# Side-chain swaps in a nanobody against a DUF6984 protein

The target is a DUF6984 domain-containing protein from Bacteroidota: MAERREVREEELVLVKHLIQLGGENPSDFELPMMVDDYENAVMGSINFTEPEKSPYKGDIVQVVYRDVDRVPVVITLTKNENNEILDMDFWKKDFSKLQQYPKPEDVQIFNNNGLV

The starting nanobody, numbered sequentially along the chain: QVQLQESGGGLVQAGGSLRLSCAASGHTSSINSMGWFRQAPGKEREFVGAIYRIFDTTSYADSVKDRFTISRDNAKNTVYLEMNNLKPEDTAVYYCAASERLRSLFREPDGYDYWGQGTQVTVSS

Structure prediction before any mutation:
């Protein structure tokens, strides 16, 4: 695959929704039109900003949905120290290929505190 | 900041067992995942297995599946690697790694933020 590609509409729609769920405003972020797929990213993870540009700062939000195979997928949206969107990471519990990309209405906030 | 210290390495005969420990100190409540990697002489560092806080999930490299088990003792902030039916091919320096992020890059060293110094495991035939 090419290292950078145009962002897909479904990815843009999702990232804007996740920014809002995280309590921030999408207009406060410059969303790139070009993204990178993660190397070996069968689960759908992408970088909006090159990781070497600025270090990871923190998570904006984590959400969860169930893929069509009923396996949970946790999606984490992150930002770097320049307050740019860094990546949208898909973590599927069985590490299998992502079957269906979620619509905004499919995801719910995932509270990491319940995992302690 | 998180510090990791491996222990429990040593010399063992083929077919034997060994348990490695990885003690975490510092801001350990921030750790989302921990992994084990190994590096044999002249080889690249390779993934052994990982454990995540969420869903009590573990994953293993195919070469160690069914022989190695990762477990966690939260009271001690320690993760273990139980290695059974050891083979000479398992000889390596074993490294513990941790990430503050939940990451899909769990099989790659780049997916981890903190590393221990390593502990030598030598399996004699």
């Amino acid at each position: 695959m090419a290292e950078r590609r145009e962002v897909r509409e479904e990815e843009l729609v999702l990232v804007k929704h996740l920014i809002q769920l995280g309590g921030e405003n999408p207009s406060d972020f410059e969303l790139p039109m070009m993204v990178d797929d993660y190397e070996n990213a069968v689960m759908g993870s992408i970088n909006f900003t090159e990781p070497e540009k600025s270090p990871y700062k923190g998570d904006i939000v984590q959400v969860v949905y169930r893929d069509v195979d009923r396996v949970p997928v946790v999606i984490t949206l992150t930002k770097n120290e320049n307050n740019e969107i860094l990546d949208m990471d898909f973590w599927k519990k069985d590490f299998s290929k992502l079957q269906q990309y979620p619509k905004p209405e499919d995801v719910q906030i995932f509270n990491n505190n319940g995992l302690v | 900041q998180v510090q990791l210290q491996e222990s429990g390495g040593g010399l063992v005969q083929a077919g034997g067992s060994l348990r490695l420990s990885c003690a975490a100190s510092g801001h350990t409540s921030s750790i989302n995942s921990m992994g084990w990697f190994r590096q044999a002489p002249g080889k690249e560092r390779e993934f052994v297995g990982a454990i995540y806080r969420i869903f009590d999930t573990t994953s293993y490299a195919d070469s160690v599946k069914d022989r190695f088990t990762i477990s966690r003792d939260n009271a001690k902030n320690t993760v273990y690697l139980e290695m059974n039916n050891l083979k000479p091919e398992d000889t390596a320096v074993y490294y513990c790694a941790a990430s503050e992020r939940l990451r899909s890059l769990f099989r790659e060293p780049d997916g981890y933020d903190y590393w221990g110094q390593g502990t030598q495991v030598t399996v004699s035939s």

Nothing here is measured: every structure and every change in binding is a computed prediction.

## CDR3 and the target's polar residues

If the nanobody takes Phe55Leu/Ser104Arg/Leu105Ala, is binding predicted to suffer?

Result: Yes, severely. In CDR3, Ser104 hydrogen-bonds to the target's Ser45 and Asp89; the long arginine gives up those bonds and reaches toward target Asn40. Ala105 loses leucine's contact with target Tyr38, and in CDR2, Leu55 misses target Pro72 and Trp91. The starting design remains the template for the next step.

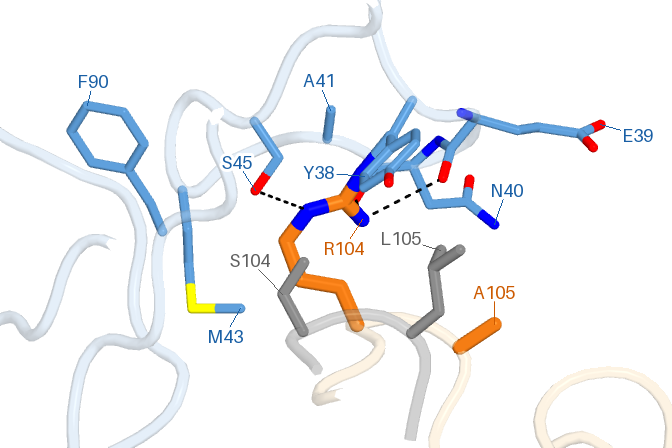
Ser104Arg and Leu105Ala near target Tyr38, Asn40 and Ser45, with old side chains gray, new ones orange and target residues blue. Here and below, any dashes link polar atoms that lie close in one sampled model; some don't hold up in repeat predictions, and the text doesn't count them.

Following Asn32Asp/Ser59Ala/Arg101Leu, how does predicted binding compare with the template's?

Result: It is far weaker, and no reliable pose emerges. Arg101 in CDR3 lies against the target's Tyr56 and forms a salt bridge with its Asp87, which leucine cannot do. That is a plausible cause, though Ser59 (CDR2) and Asn32 (CDR1) also change.

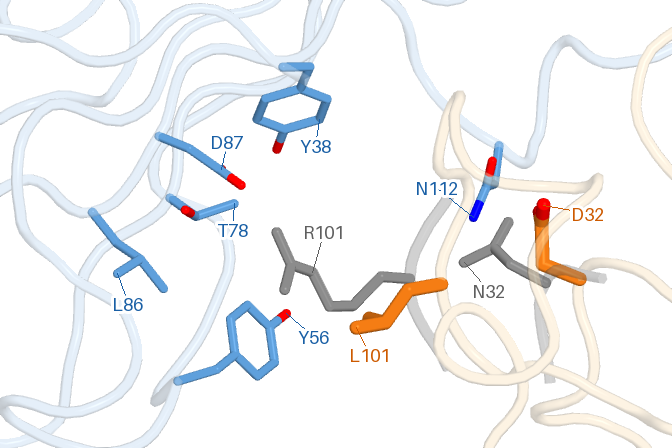
Arg101Leu and Asn32Asp with target Tyr56, Asp87 and Asn112.

Good or bad for predicted binding: Ser59Thr/Arg101Asn?

Result: Very bad, again without a dependable pose. Asparagine is polar but short and uncharged, so it cannot replace the salt bridge either. Ser59, which touches target Phe95, remains a second suspect.

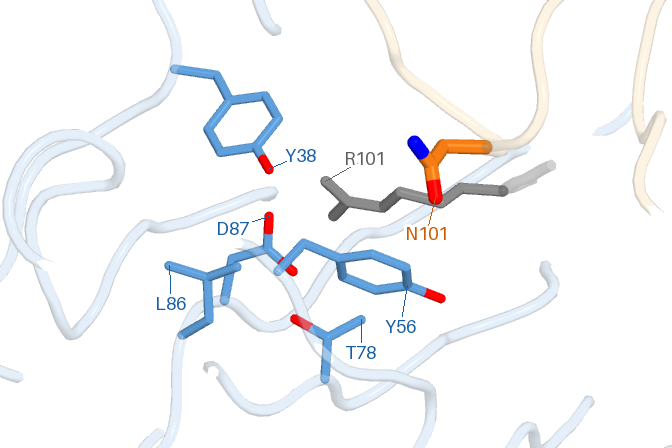
Arg101Asn near target Tyr56 and Asp87.

## CDR2 and the target's aromatic patch

Is Tyr52His/Phe106Leu expected to retain less affinity than the template?

Result: Yes, it retains less. Tyr52 in CDR2 rests on target Trp91 and Phe95, while the smaller, more polar histidine keeps only Trp91. Leu106 in CDR3 merely grazes Phe95. The binder's Thr57 and Ser59 also leave that ring, and although its Arg107 moves in, the thinner packing probably costs affinity.

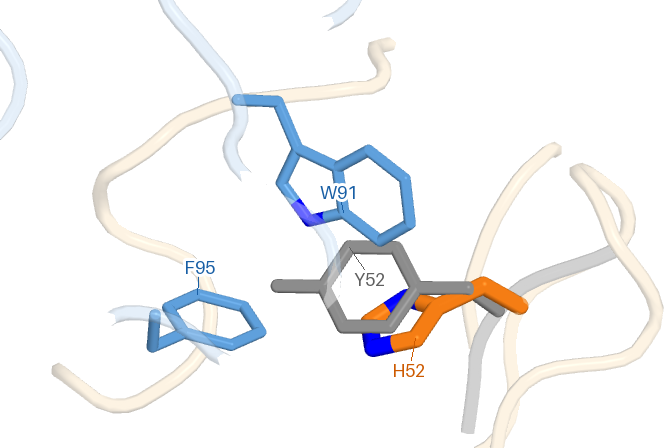
Tyr52His beside target Trp91 and Phe95.

With Tyr52Leu/Ser59Asp/Leu105Gly, would modelled binding suffer?

Result: Yes, greatly. These swaps remove a ring from the aromatic patch, introduce a charge where serine meets target Phe95, and delete the side chain touching target Tyr38. The pose is too uncertain to show which matters.

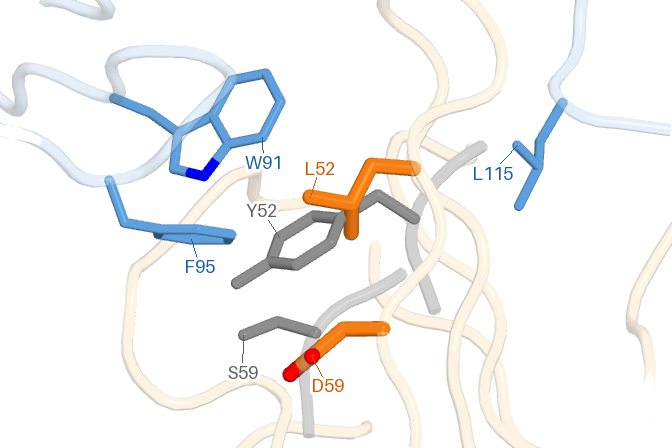
Tyr52Leu and Ser59Asp near target Trp91 and Phe95.

After Arg53Lys/Thr57Ser, both in CDR2, how does the design compare?

Result: It is predicted to bind better, and becomes the template. Ser57 keeps threonine's contacts with target Trp91 and Phe95 and adds a hydrogen bond to the backbone of target Lys93. Shedding a methyl group may let the hydroxyl settle there. Lys53 makes no lasting contact at this step, and the binder's Phe55 slips off target Pro72 and Phe110.

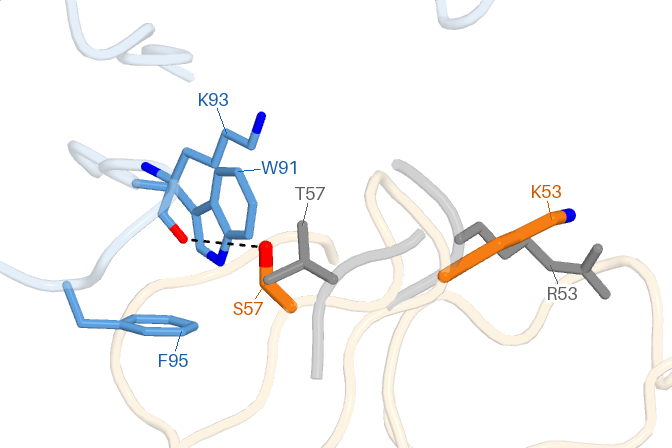
Thr57Ser and Arg53Lys with target Trp91, Lys93 and Phe95.

Is Tyr52Trp/Ile54Trp/Glu108His good or bad for modelled binding?

Result: Bad. Trp52 reaches the same target rings as tyrosine, but Trp54 in CDR2 leaves target Trp91 for Phe110 and residues 112–114. The binder's Ser57 loses target Phe95, and its Leu105 loses target Tyr38. The bulk may displace the loops, outweighing Phe55's recovered contacts and the removal of CDR3's Glu108 from beside the like-charged target Glu39.

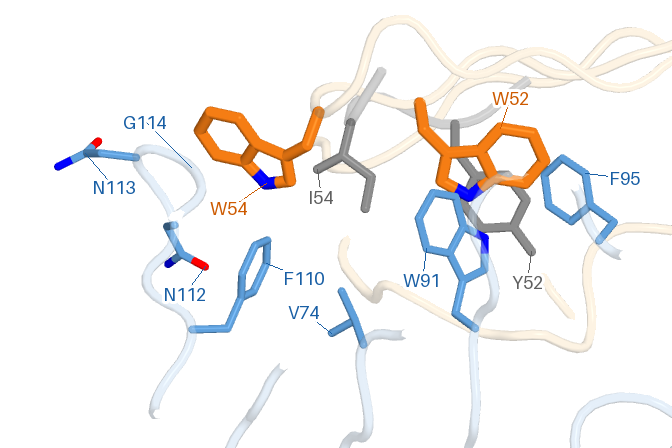
Ile54Trp and Tyr52Trp among target Trp91, Phe95, Phe110 and Asn112.

Does Met34Val/Phe55Tyr/Thr58Arg leave less predicted affinity than the template has?

Result: No, it holds more, and these swaps carry forward. Tyr55 keeps its ring against target Trp91 and Lys93 and regains Pro72. Val34 in CDR1 stays off the target, and Arg58 in CDR2, like threonine, only brushes target Phe95. Tyr55 offers the visible explanation, but it is not tested alone.

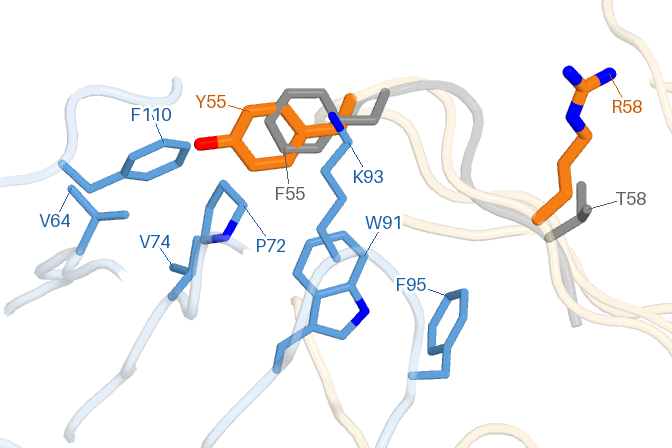
Phe55Tyr and Thr58Arg with target Pro72, Trp91, Lys93 and Phe95.

## Position 104 and the surrounding loops

If Ser29Arg/Ile31Val/Ser104His is made, should we expect binding to suffer?

Result: Yes, predicted binding falls. Positions 29 and 31 in CDR1 have no stable contact before or after. His104 preserves the hydrogen bonds to target Ser45 and Asp89 and adds packing, yet the binder's Arg101 loses its salt bridge. A larger residue here may shift CDR3 even when its own bonds survive.

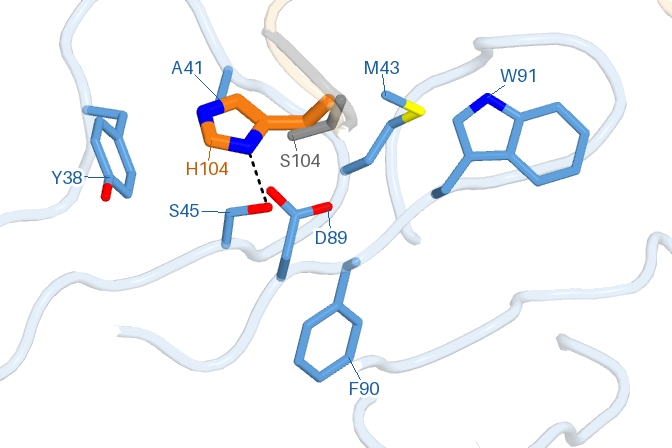
Ser104His beside target Tyr38, Ser45 and Asp89.

Following Lys53Arg/Ser104Phe/Asp110Arg, where does computed binding stand?

Result: Far below the template's. Phe104 presses against target Tyr38 and Ala41 and keeps the backbone bond to Asp89, but its ring cannot make serine's side-chain hydrogen bonds. Extra packing seems a poor exchange at this polar site. Arg53, and Arg110 in CDR3, only skim the target.

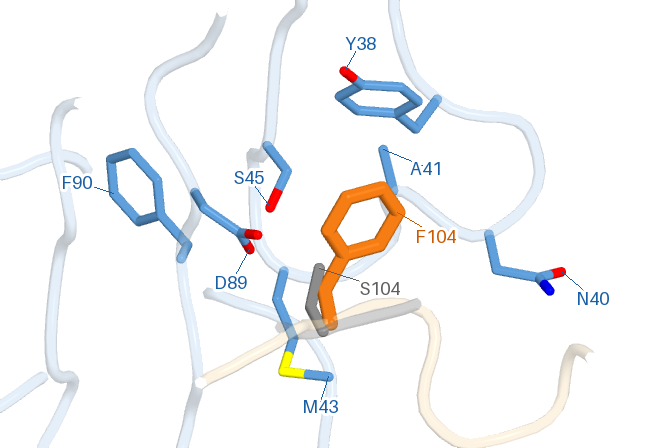
Ser104Phe near target Tyr38, Ala41, Ser45 and Asp89.

Good or bad for expected affinity: Ser29Ile/Tyr55Val/Ser104Ile?

Result: Very bad, with no trustworthy pose. Ile104 has no hydroxyl for target Ser45 and Asp89, and Val55 lacks the ring that spans target Pro72, Trp91 and Lys93. Either loss could contribute.

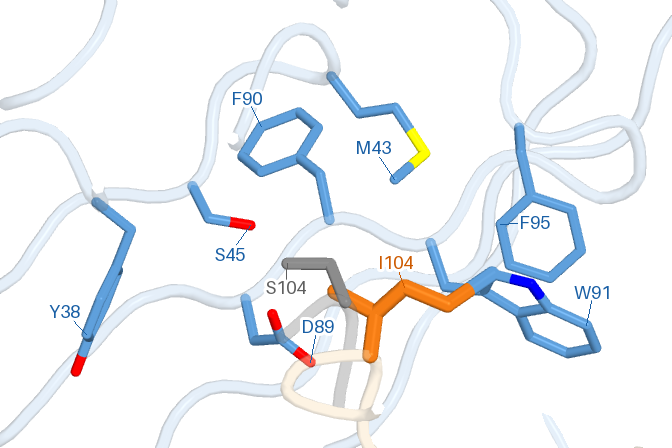
Ser104Ile near target Ser45 and Asp89.

## Where CDR2 and CDR3 meet the target's strands

Does Ile54Ala/Leu105Thr keep less modelled affinity than the template?

Result: Yes, it keeps less. Ile54 touches target Trp91 and Phe110, but alanine reaches only Trp91. Although the binder's Tyr55 picks up Phe110, its Ser57 loses both the hydrogen bond and target Phe95, suggesting that Ile54 helps seat CDR2. Thr105 still touches target Tyr38.

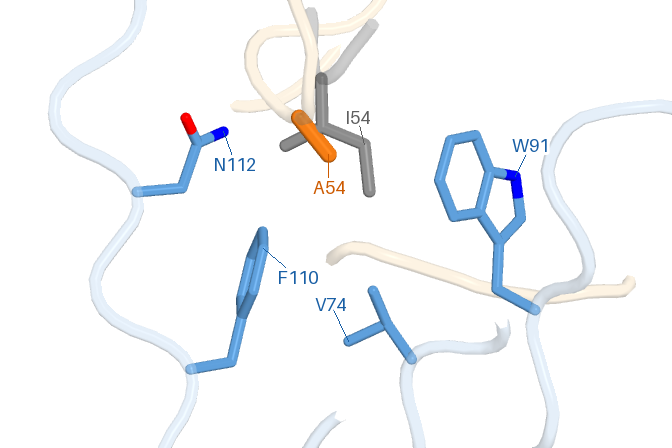
Ile54Ala with target Trp91 and Phe110.

Would Ile31Tyr/Ser57Tyr/Arg103His hurt predicted binding?

Result: Yes, badly. Tyr57 still lies against target Trp91 and Phe95, but the bond to the target's Lys93 backbone disappears, and the binder's Ser59 leaves Phe95. The ring may be too large for this spot. Tyr31 stays clear, and a new hydrogen bond from His103 in CDR3 to target Tyr38 does not rescue the design.

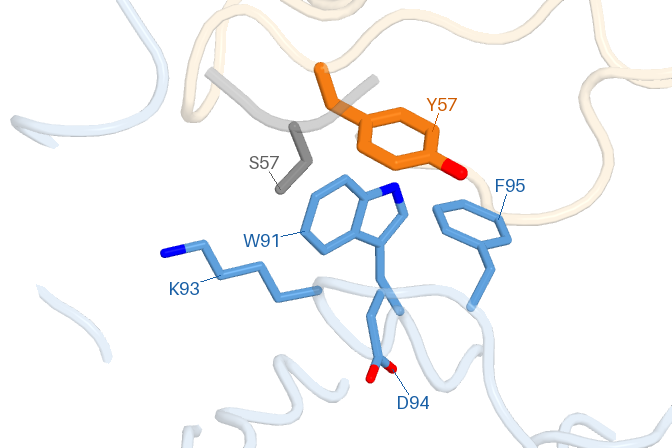
Ser57Tyr beside target Trp91, Lys93 and Phe95.

With Ile31Leu/Arg101Asn/Arg103Tyr, how does the binder compare with the template?

Result: Its predicted binding is much worse, and its placement is uncertain. Position 31 is off the interface and Arg103 is peripheral, so suspicion falls on losing Arg101's bridge to target Asp87. This time Ser59 is intact, which strengthens that inference.

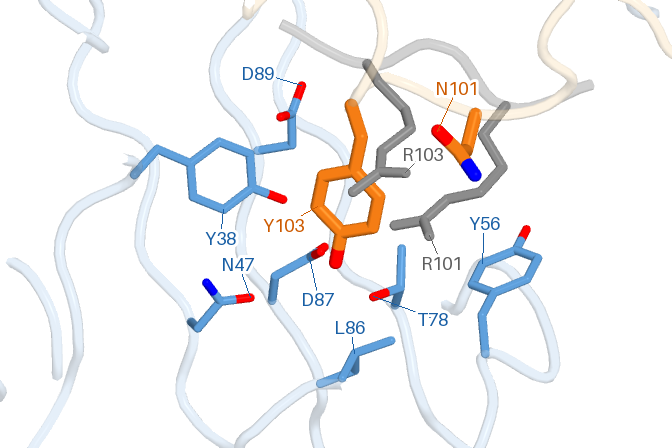
Arg103Tyr and Arg101Asn, overlaid on the earlier design's pose, near target Tyr38, Tyr56 and Asp87.

Is Ser59Tyr/Leu102Val/Leu105Asp good or bad for computed binding?

Result: Very bad. Leu102 in CDR3 spans target Val74 and Trp91, whereas the shorter valine misses Val74. Tyr59 and Asp105 keep their partners, though aspartate puts a charge against target Tyr38. The binder's Ser57 also loses its hydrogen bond.

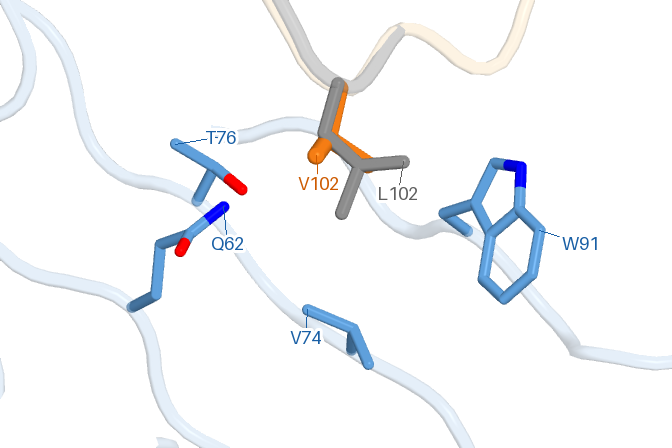
Leu102Val with target Val74 and Trp91.

Is Ile31Asp/Ser57Asp/Leu102Ile predicted to retain less affinity?

Result: Yes, far less. Asp57 forms a salt bridge with target Lys93 but abandons Trp91 and Phe95, while the binder's Tyr55 loses target Pro72 and Trp91. The charge pair apparently cannot repay that packing. Ile102 trades target Val74 for Asn112, so leucine's shape may matter as well as its size. Asp31 makes no stable contact.

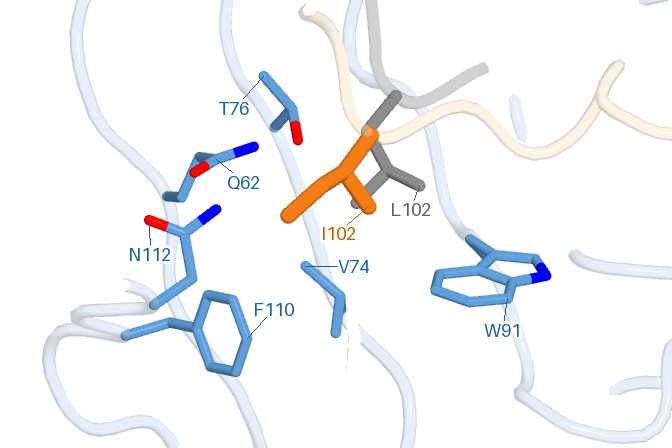
Leu102Ile near target Val74, Trp91 and Asn112.

If Ser29Phe/Asn32Gln/Tyr52Phe is made, does modelled binding suffer?

Result: No, it improves, and this design becomes the template. Phe52 keeps both target Trp91 and Phe95, so tyrosine's hydroxyl appears dispensable. In CDR1, Phe29 stays off the target and Gln32 just grazes target Asn112. These contacts do not clearly explain the gain.

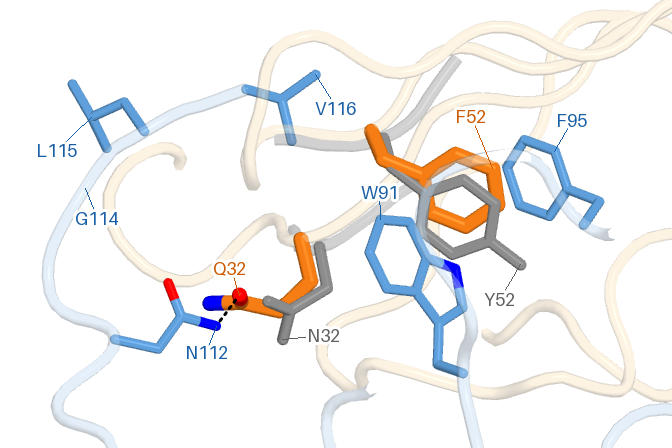
Tyr52Phe and Asn32Gln with target Trp91, Phe95 and Asn112.

## What the target asks of a binder

The best design carries Ser29Phe/Asn32Gln/Met34Val/Tyr52Phe/Arg53Lys/Phe55Tyr/Thr57Ser/Thr58Arg. It has a confidently modelled interface and is predicted to bind far better than the starting nanobody.

Its sequence: QVQLQESGGGLVQAGGSLRLSCAASGHTFSIQSVGWFRQAPGKEREFVGAIFKIYDSRSYADSVKDRFTISRDNAKNTVYLEMNNLKPEDTAVYYCAASERLRSLFREPDGYDYWGQGTQVTVSS

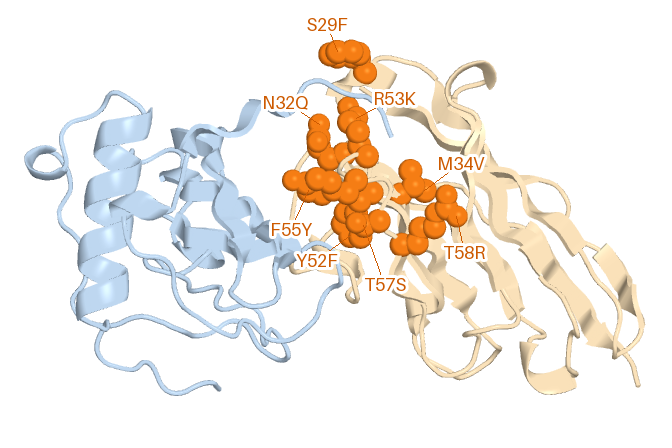
The whole final complex, with the target pale blue, the binder pale orange and side chains that differ from the start as orange spheres.

Because the swaps come in groups, each preference is an inference. Around the target's Trp91 and Phe95, the predictions favor six-membered aromatic rings at binder positions 52, 55 and 106, with isoleucine at 54 and leucine at 102. They favor small serines at 57 and 59, the former bonding to the target's Lys93 backbone. Lys53 in the best design lies along target Gly114–Val116.

On the polar side, the predictions favor Arg101 for the target's Asp87 and Ser104 for its Ser45 and Asp89. Leu105 is worth keeping, although its contact with target Tyr38 does not persist in the best design. The predictions argue against removing the charge at 101, enlarging 57 or 104, putting tryptophan at 54, or giving up aromatic packing for a new salt bridge.